Side-chain edits in a minibinder against a DUF1488 family protein

The target is a DUF1488 family protein from Pseudomonadota.

Target sequence: MNHTQNNNNDFRSHNVTVGKYLISPLVRPADDGHYACSVSIRSGTGSATTDRVVRLTQLFRDRIAATEHAVSEGLAWVGGAVSAPRARA

Starting minibinder sequence: SPEEKYERMLNLITEIIALVAKMIELGKMTKKRFQEILAKIRKAIKAGSIKGLEKLLKEVEADYKAAQ

The predicted pose of the binder on its target:
């Protein structure tokens, strides 16, 4: 049983959980040795899940910086969703 | 090795962010503190500083213990 992984799996241990939210950074090469990033925010337990992918506009020369940016943007989004009292009881 | 340093830095960043996530879930993370922690992570990334990340991890661990 051979397991084959792409080099972009370097960041596979960076998923972050906040309650029922799972934040996954998505980092990809762009032009001239820069990296572009998106963040996946998956919500749900049981039979229904939703997945929101947000494409981020900032480019980075450092893959670690791109990963941190994606995760922290996802965390900021979820922090607003978790702590914001917009819904009525 | 450079690969080991890279992986060590990513692991430290992941641990710090996981603690912040727990504090957000508890309602114990202010926007100001969140931005301060991010700024420190980014500074350590720029410097390639494992020691900077280790120090920050200890600070955030203390924040989390106080928030429980």
């Amino acid at each position: 049983m051979n397991h084959t992984q792409n080099n972009n799996n370097d960041f596979r241990s960076h998923n972050v959980t906040v309650g029922k939210y799972l934040i996954s950074p998505l980092v990809r090469p762009a032009d001239d040795g820069h990296y572009a990033c998106s963040v996946s925010i998956r919500s749900g337990t049981g039979s229904a899940t939703t997945d929101r992918v947000v494409r981020l506009t900032q480019l980075f020369r450092d893959r670690i910086a791109a990963t941190e940016h994606a995760v922290s943007e996802g965390l900021a989004w979820v922090g607003g969703a978790v702590s914001a009292p917009r819904a009525r009881a | 090795s450079p690969e080991e340093k890279y992986e060590r830095m990513l692991n430290l960043i992941t641990e710090i962010i996981a603690l912040v996530a727990k504090m957000i879930e508890l309602g114990k993370m202010t926007k100001k503190r969140f931005q301060e922690i991010l700024a420190k992570i980014r500074k350590a990334i720029k410097a390639g500083s494992i020691k900077g990340l280790e120090k920050l991890l200890k600070e955030v661990e203390a924040d989390y213990k106080a928030a429980q």

All structures and changes in binding described here are computed predictions, with no measurement to confirm them.

In trial 1, Glu25→Arg appears in the prediction to impair binding severely. On the binder's first helix, Glu25 hydrogen-bonds to the backbone of target Gly19. Arginine gives up that bond and lies against target Val18 and Gly19, where a long, positively charged side chain may be a poor match for the nonpolar surface. The starting sequence remains the working design.

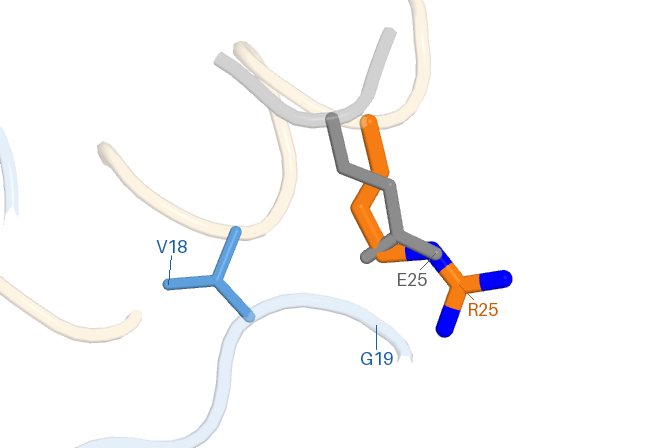
Glu25→Arg, with the old side chain in gray, the new one in orange, and target Val18 and Gly19 in blue. In every panel, a dashed line is a polar contact in that particular model; only those that persist from model to model count as bonds in the text.

In trial 2, the predicted affinity of the Arg42→Ser variant comes out behind that of the working design. Arg42, on the binder's second helix, rests against target Glu68 and forms a salt bridge with it. Serine makes no lasting contact with the target, and binder Val20 also loses touch with target Leu75. Removing both the charge pair and the packing probably accounts for the decline.

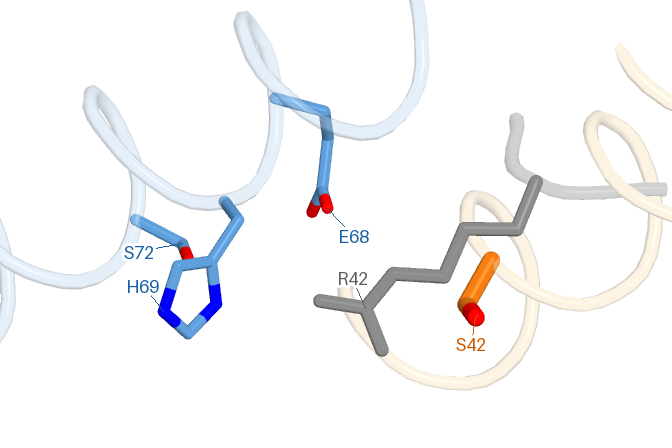
Arg42→Ser, with target Glu68, His69 and Ser72.

In trial 3, Glu25→Leu is expected to improve binding. Like arginine, leucine trades the hydrogen bond to target Gly19 for packing against Val18 and Gly19. Since the partners are the same, the difference probably lies in chemistry: leucine can cover this nonpolar patch without drawing a charge out of water. Leu25 enters the working design.

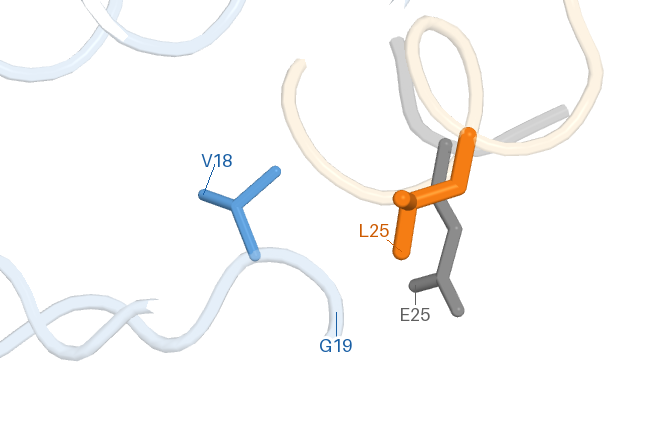
Glu25→Leu, with target Val18 and Gly19.

In trial 4, Leu10→Asn appears to impair modelled binding greatly. From the first helix, binder Leu10 nestles against target His14, Ile64 and Thr67, whereas the polar asparagine reaches only His14. Nearby, binder Met9 loses target Ile64 and binder Ile13 loses target Glu68, suggesting that leucine helps seat this whole stretch of helix.

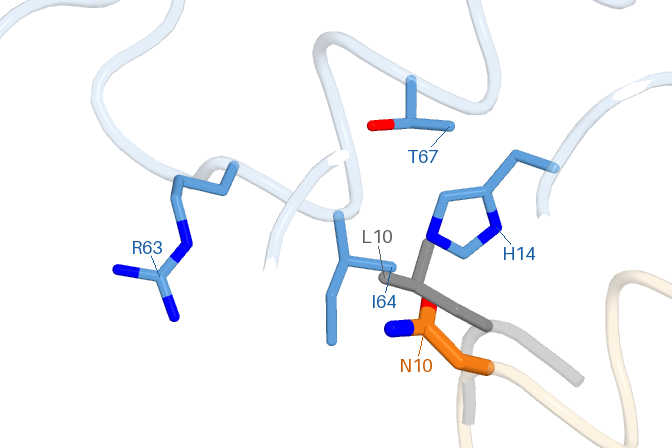
Leu10→Asn, with target His14, Arg63, Ile64 and Thr67.

In trial 5, the computed affinity of the Leu10→Tyr variant falls far behind that of the working design. Tyrosine touches target His14, Ile64 and Thr67 just as leucine does, so the contacts alone do not explain the result. Taken with asparagine, it suggests a site that needs leucine's shape as well as its nonpolar character.

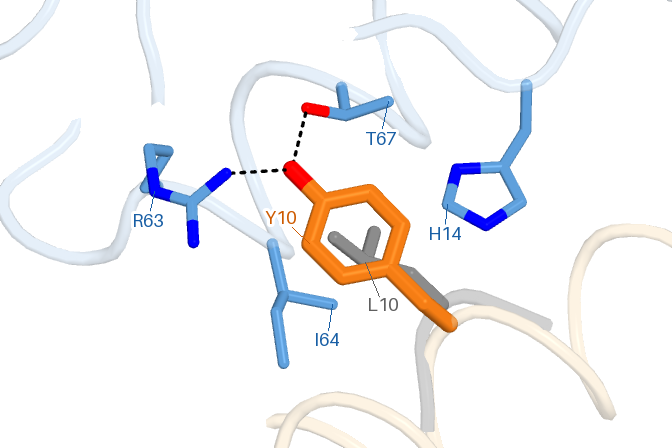
Leu10→Tyr, with target His14, Arg63, Ile64 and Thr67.

In trial 6, Tyr6→Phe is expected to weaken binding. Either ring, near the start of the binder's first helix, leans on target Ile64. With the hydroxyl gone, however, binder Met9 and Leu10 both lose Ile64, and Leu10 also loses target Thr67, although binder Thr14 gains a hydrogen bond to target His14. A polar tip at position 6 may help position this end of the helix.

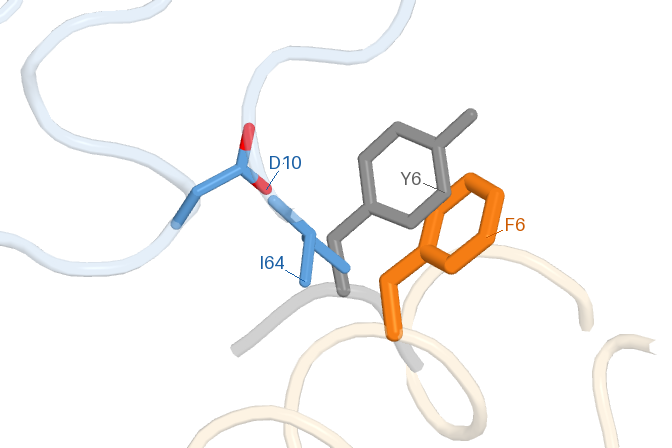
Tyr6→Phe, with target Asp10 and Ile64.

In trial 7, Ile45→Trp appears to do great harm to predicted binding. Ile45, on the binder's second helix, fits against Ile64, Ala65 and Glu68 of the target helix. The variant cannot be placed reliably on the target, so its contacts are unknown, but the large indole ring plausibly does not fit where isoleucine does.

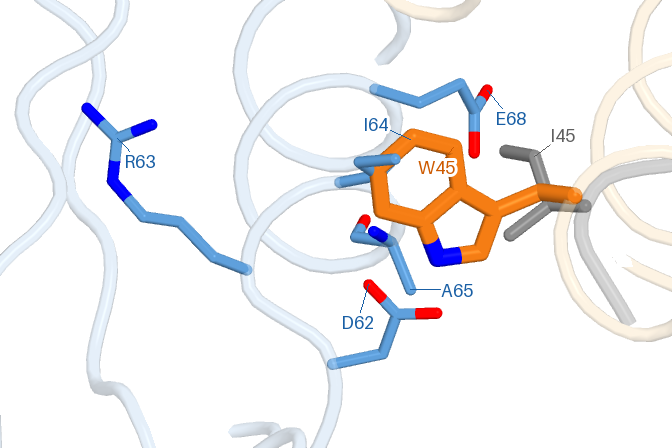
Ile45→Trp, laid onto the working design's pose, with target Ile64, Ala65 and Glu68.

In trial 8, the predicted affinity of the Ile13→Leu variant comes out about even with that of the working design. Both side chains reach from the binder's first helix to target Glu68. They share a size and a nonpolar character, and the placement of the branch seems to matter little here. Ile13 stays.

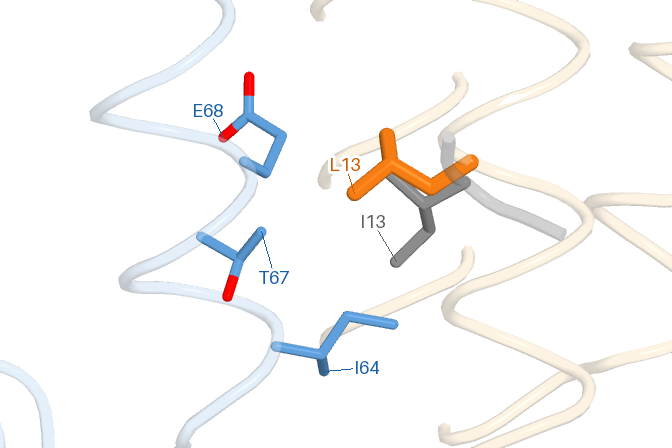
Ile13→Leu, with target Ile64, Thr67 and Glu68.

In trial 9, Arg42→Lys is expected to weaken binding. Lysine preserves the salt bridge to target Glu68 but lacks arginine's packing against it, and a hydrogen bond gained between binder Thr14 and target His14 does not make up the difference. Positive charge alone seems insufficient, perhaps because arginine's broad, flat guanidinium group also supplies contact surface.

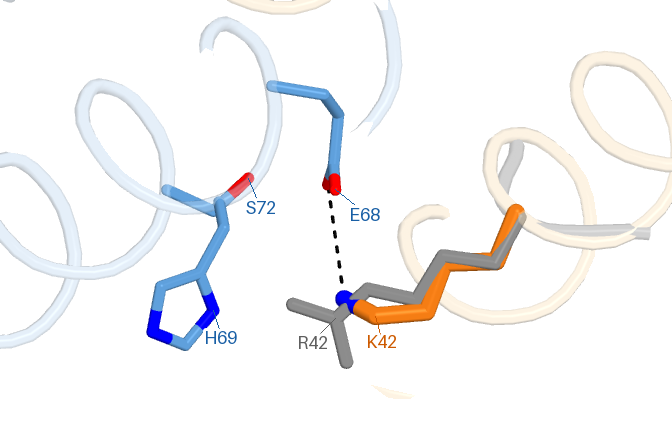
Arg42→Lys, with target Glu68, His69 and Ser72.

In trial 10, Ala18→Gln appears to improve modelled binding. Ala18, on the binder's first helix, only grazes target Val16. Glutamine reaches farther and hydrogen-bonds to both the backbone and the side chain of target Thr17. A polar residue may suit the bonding groups available on this target strand, though that does not show these particular bonds to be essential. Gln18 is carried forward.

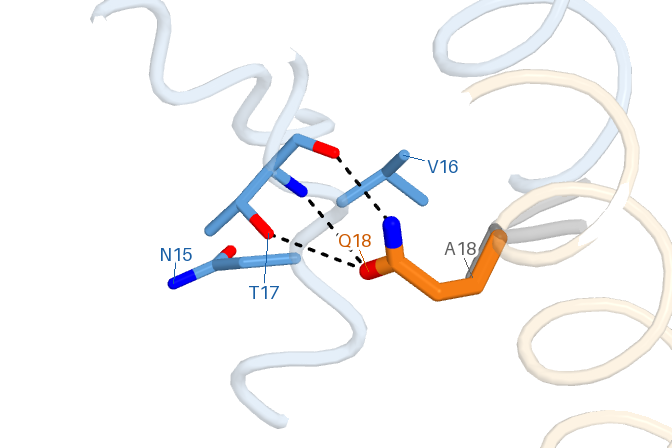
Ala18→Gln, with target Asn15, Val16 and Thr17.

In trial 11, the computed affinity of the Ile45→Glu variant comes out far behind that of the working design. Isoleucine covers target Ile64, Ala65 and Glu68, while the variant yields no trustworthy bound arrangement. A carboxylate here would probably be both shielded from water by nonpolar neighbours and repelled by Glu68.

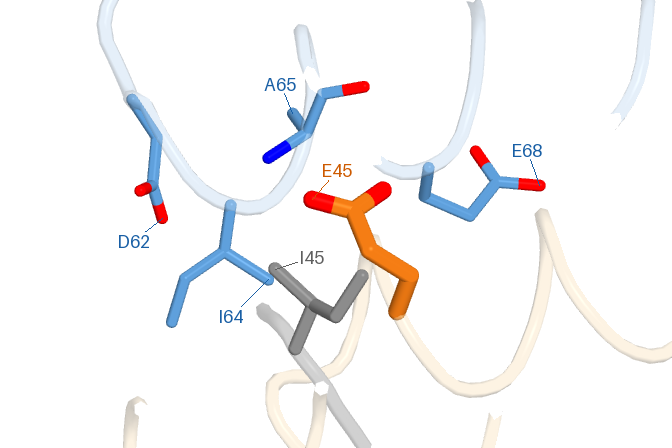
Ile45→Glu, with target Asp62, Ile64, Ala65 and Glu68.

In trial 12, Gln18→Trp is expected to weaken binding sharply. Tryptophan lies across target Val16 and Thr17 without glutamine's hydrogen bonds. Elsewhere, binder Thr14 gains a hydrogen bond to target His14, and binder Tyr6 loses contact with target Arg63. The bulky ring may crowd the strand, so added packing need not be an advantage.

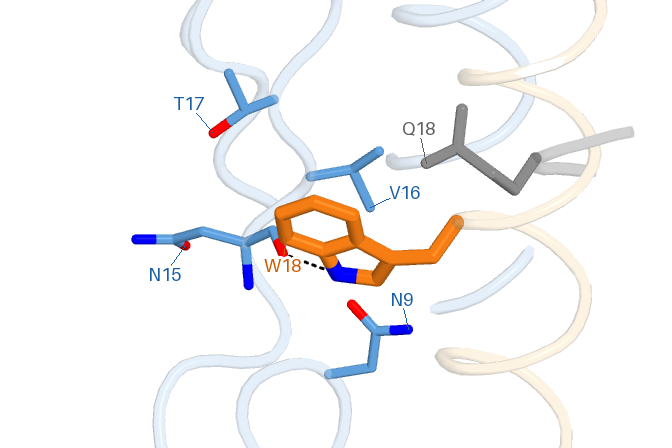
Gln18→Trp, with target Asn15, Val16 and Thr17.

In trial 13, Ile17→Trp appears to have little effect on predicted binding. Ile17, on the binder's first helix, touches target Val16 and Val71, while tryptophan lies along Val71, Ser72 and Leu75. Binder Tyr6, Ile13 and Val20 lose their respective contacts with target Arg63, Glu68 and Leu75, and binder Lys31 comes near the similarly charged target Arg88. The gains and costs may cancel. The working design keeps Ile17.

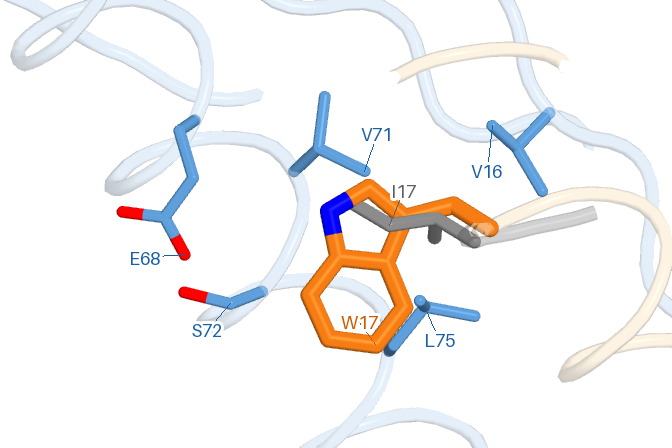
Ile17→Trp, with target Val16, Val71, Ser72 and Leu75.

In trial 14, the predicted affinity of the Ile41→Arg variant trails that of the working design by a wide margin. Ile41, on the binder's second helix, sits against target Glu68. Arginine could in principle pair with that acid, but the variant has no dependable placement on the target. The position probably needs compact nonpolar packing and lacks room for a long, charged side chain.

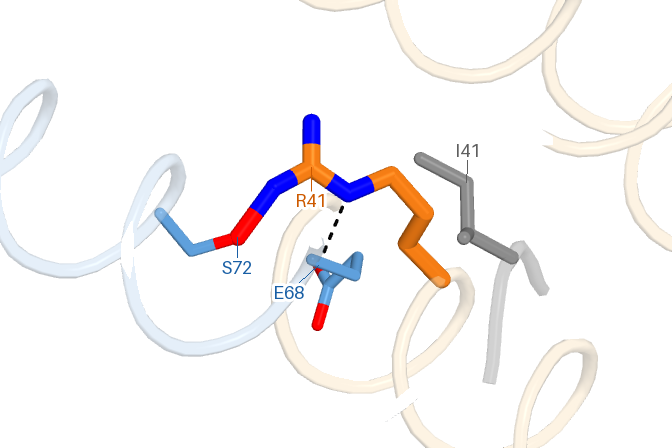
Ile41→Arg, with target Glu68 and Ser72.

In trial 15, Glu3→Lys is expected to leave binding about as it is. At the very beginning of the binder's first helix, neither residue keeps up any contact with the target, which likely explains why even a charge reversal matters so little. Glu3 is retained.

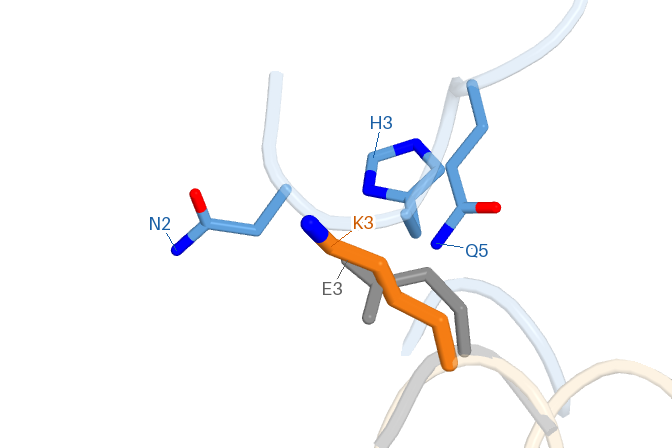
Glu3→Lys, with target Asn2, His3 and Gln5.

In trial 16, Ala21→Leu appears to impair computed binding severely. The methyl group of Ala21, on the binder's first helix, meets target Val18. With leucine, the bound arrangement is too uncertain to read contacts from. The helix probably passes so close to the target here that a larger side chain would push the two apart.

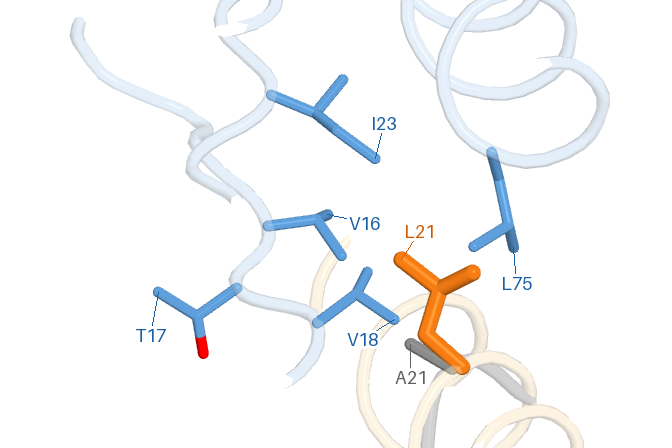
Ala21→Leu, laid onto the working design's pose, with target Val16, Val18, Ile23 and Leu75.

In trial 17, the modelled affinity of the Gln18→Ser variant comes out roughly level with that of the working design. Serine loses the hydrogen bonds to target Thr17 and only brushes Val16, much as alanine does, so the contacts do not explain why it matches glutamine. Polarity without much bulk may count for more than any specific bond. Gln18 stays.

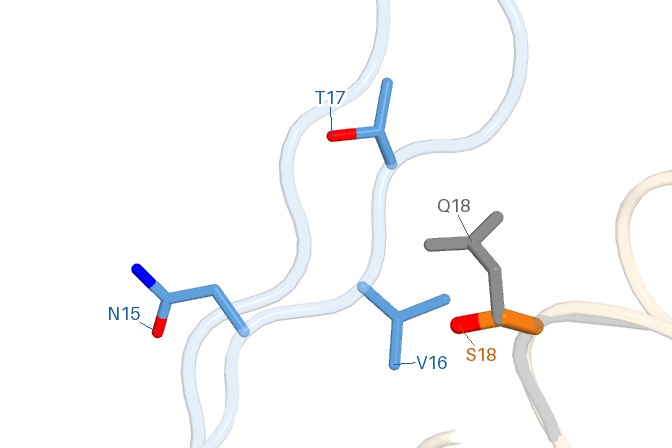
Gln18→Ser, with target Asn15, Val16 and Thr17.

In trial 18, Ile13→Glu is expected to weaken binding greatly. Isoleucine rests against target Glu68, and no reliable complex emerges for the variant. Since leucine is tolerated here, the likely problem is the loss of nonpolar surface together with a negative charge pressed against another.

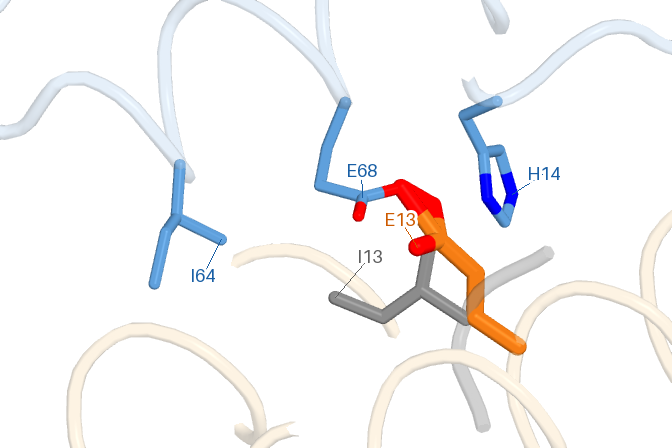
Ile13→Glu, with target His14, Ile64 and Glu68.

In trial 19, Tyr6→Glu appears to improve predicted binding. In the working design, Tyr6 lies against target Arg63 and Ile64. Glutamate keeps the Ile64 contact and forms a salt bridge with Arg63, while binder Asn11 gains a hydrogen bond to target His14. Together with the phenylalanine result, this suggests that a polar tip matters more than a ring, especially one that complements the neighbouring charge. Glu6 is adopted.

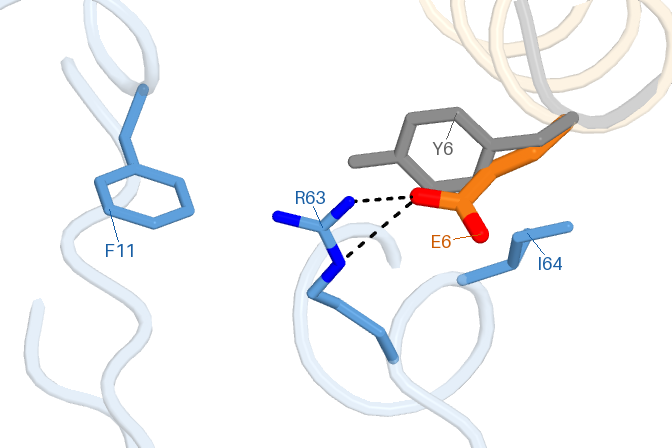
Tyr6→Glu, with target Phe11, Arg63 and Ile64.

The best design overall combines Tyr6→Glu, Ala18→Gln and Glu25→Leu. It is predicted to bind far better than the starting design, and its interface is modelled with confidence.

Final sequence: SPEEKEERMLNLITEIIQLVAKMILLGKMTKKRFQEILAKIRKAIKAGSIKGLEKLLKEVEADYKAAQ

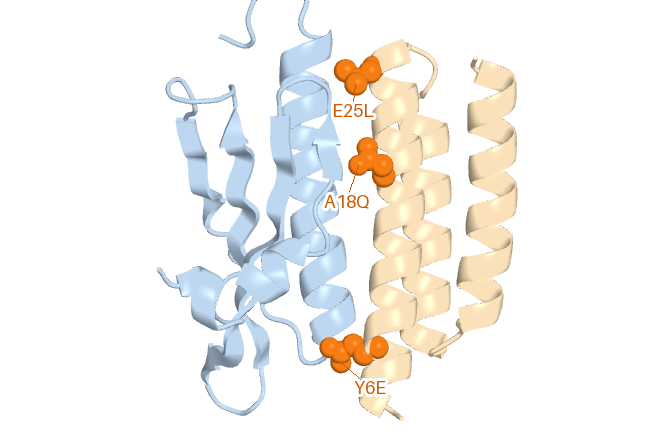
The whole final complex, with the target in pale blue, the binder in pale orange, and side chains that differ from the start as orange spheres.

The predictions favor a binder that lays a closely fitted nonpolar face along the target helix from Ile64 to Leu75. Binder Leu10 meets target His14, Ile64 and Thr67, while binder Ile13, Ile41 and Ile45 gather around target Glu68, with Ile45 also covering Ile64 and Ala65. Medium-sized aliphatic side chains suit these positions, and leucine serves about as well as isoleucine at 13. Binder position 17, against target Val71, accepts isoleucine or tryptophan. Binder Met9, Val20, Ile24, Phe34 and Leu38 complete this face in the model, though no trial edits them.

Around that core, the predictions favor binder Arg42, which both packs and pairs with target Glu68, and binder Glu6, which pairs with target Arg63. Along the target strand from Val16 to Val18, they favor a polar residue such as glutamine or serine at binder position 18, a small alanine at 21, and a nonpolar leucine at 25.

They disfavor glutamate at binder positions 13 and 45, arginine at 25 and 41, serine or lysine at 42, asparagine at 10, and phenylalanine at 6. They also warn against excess bulk, in the form of tyrosine at 10, tryptophan at 18 or 45, and leucine at 21.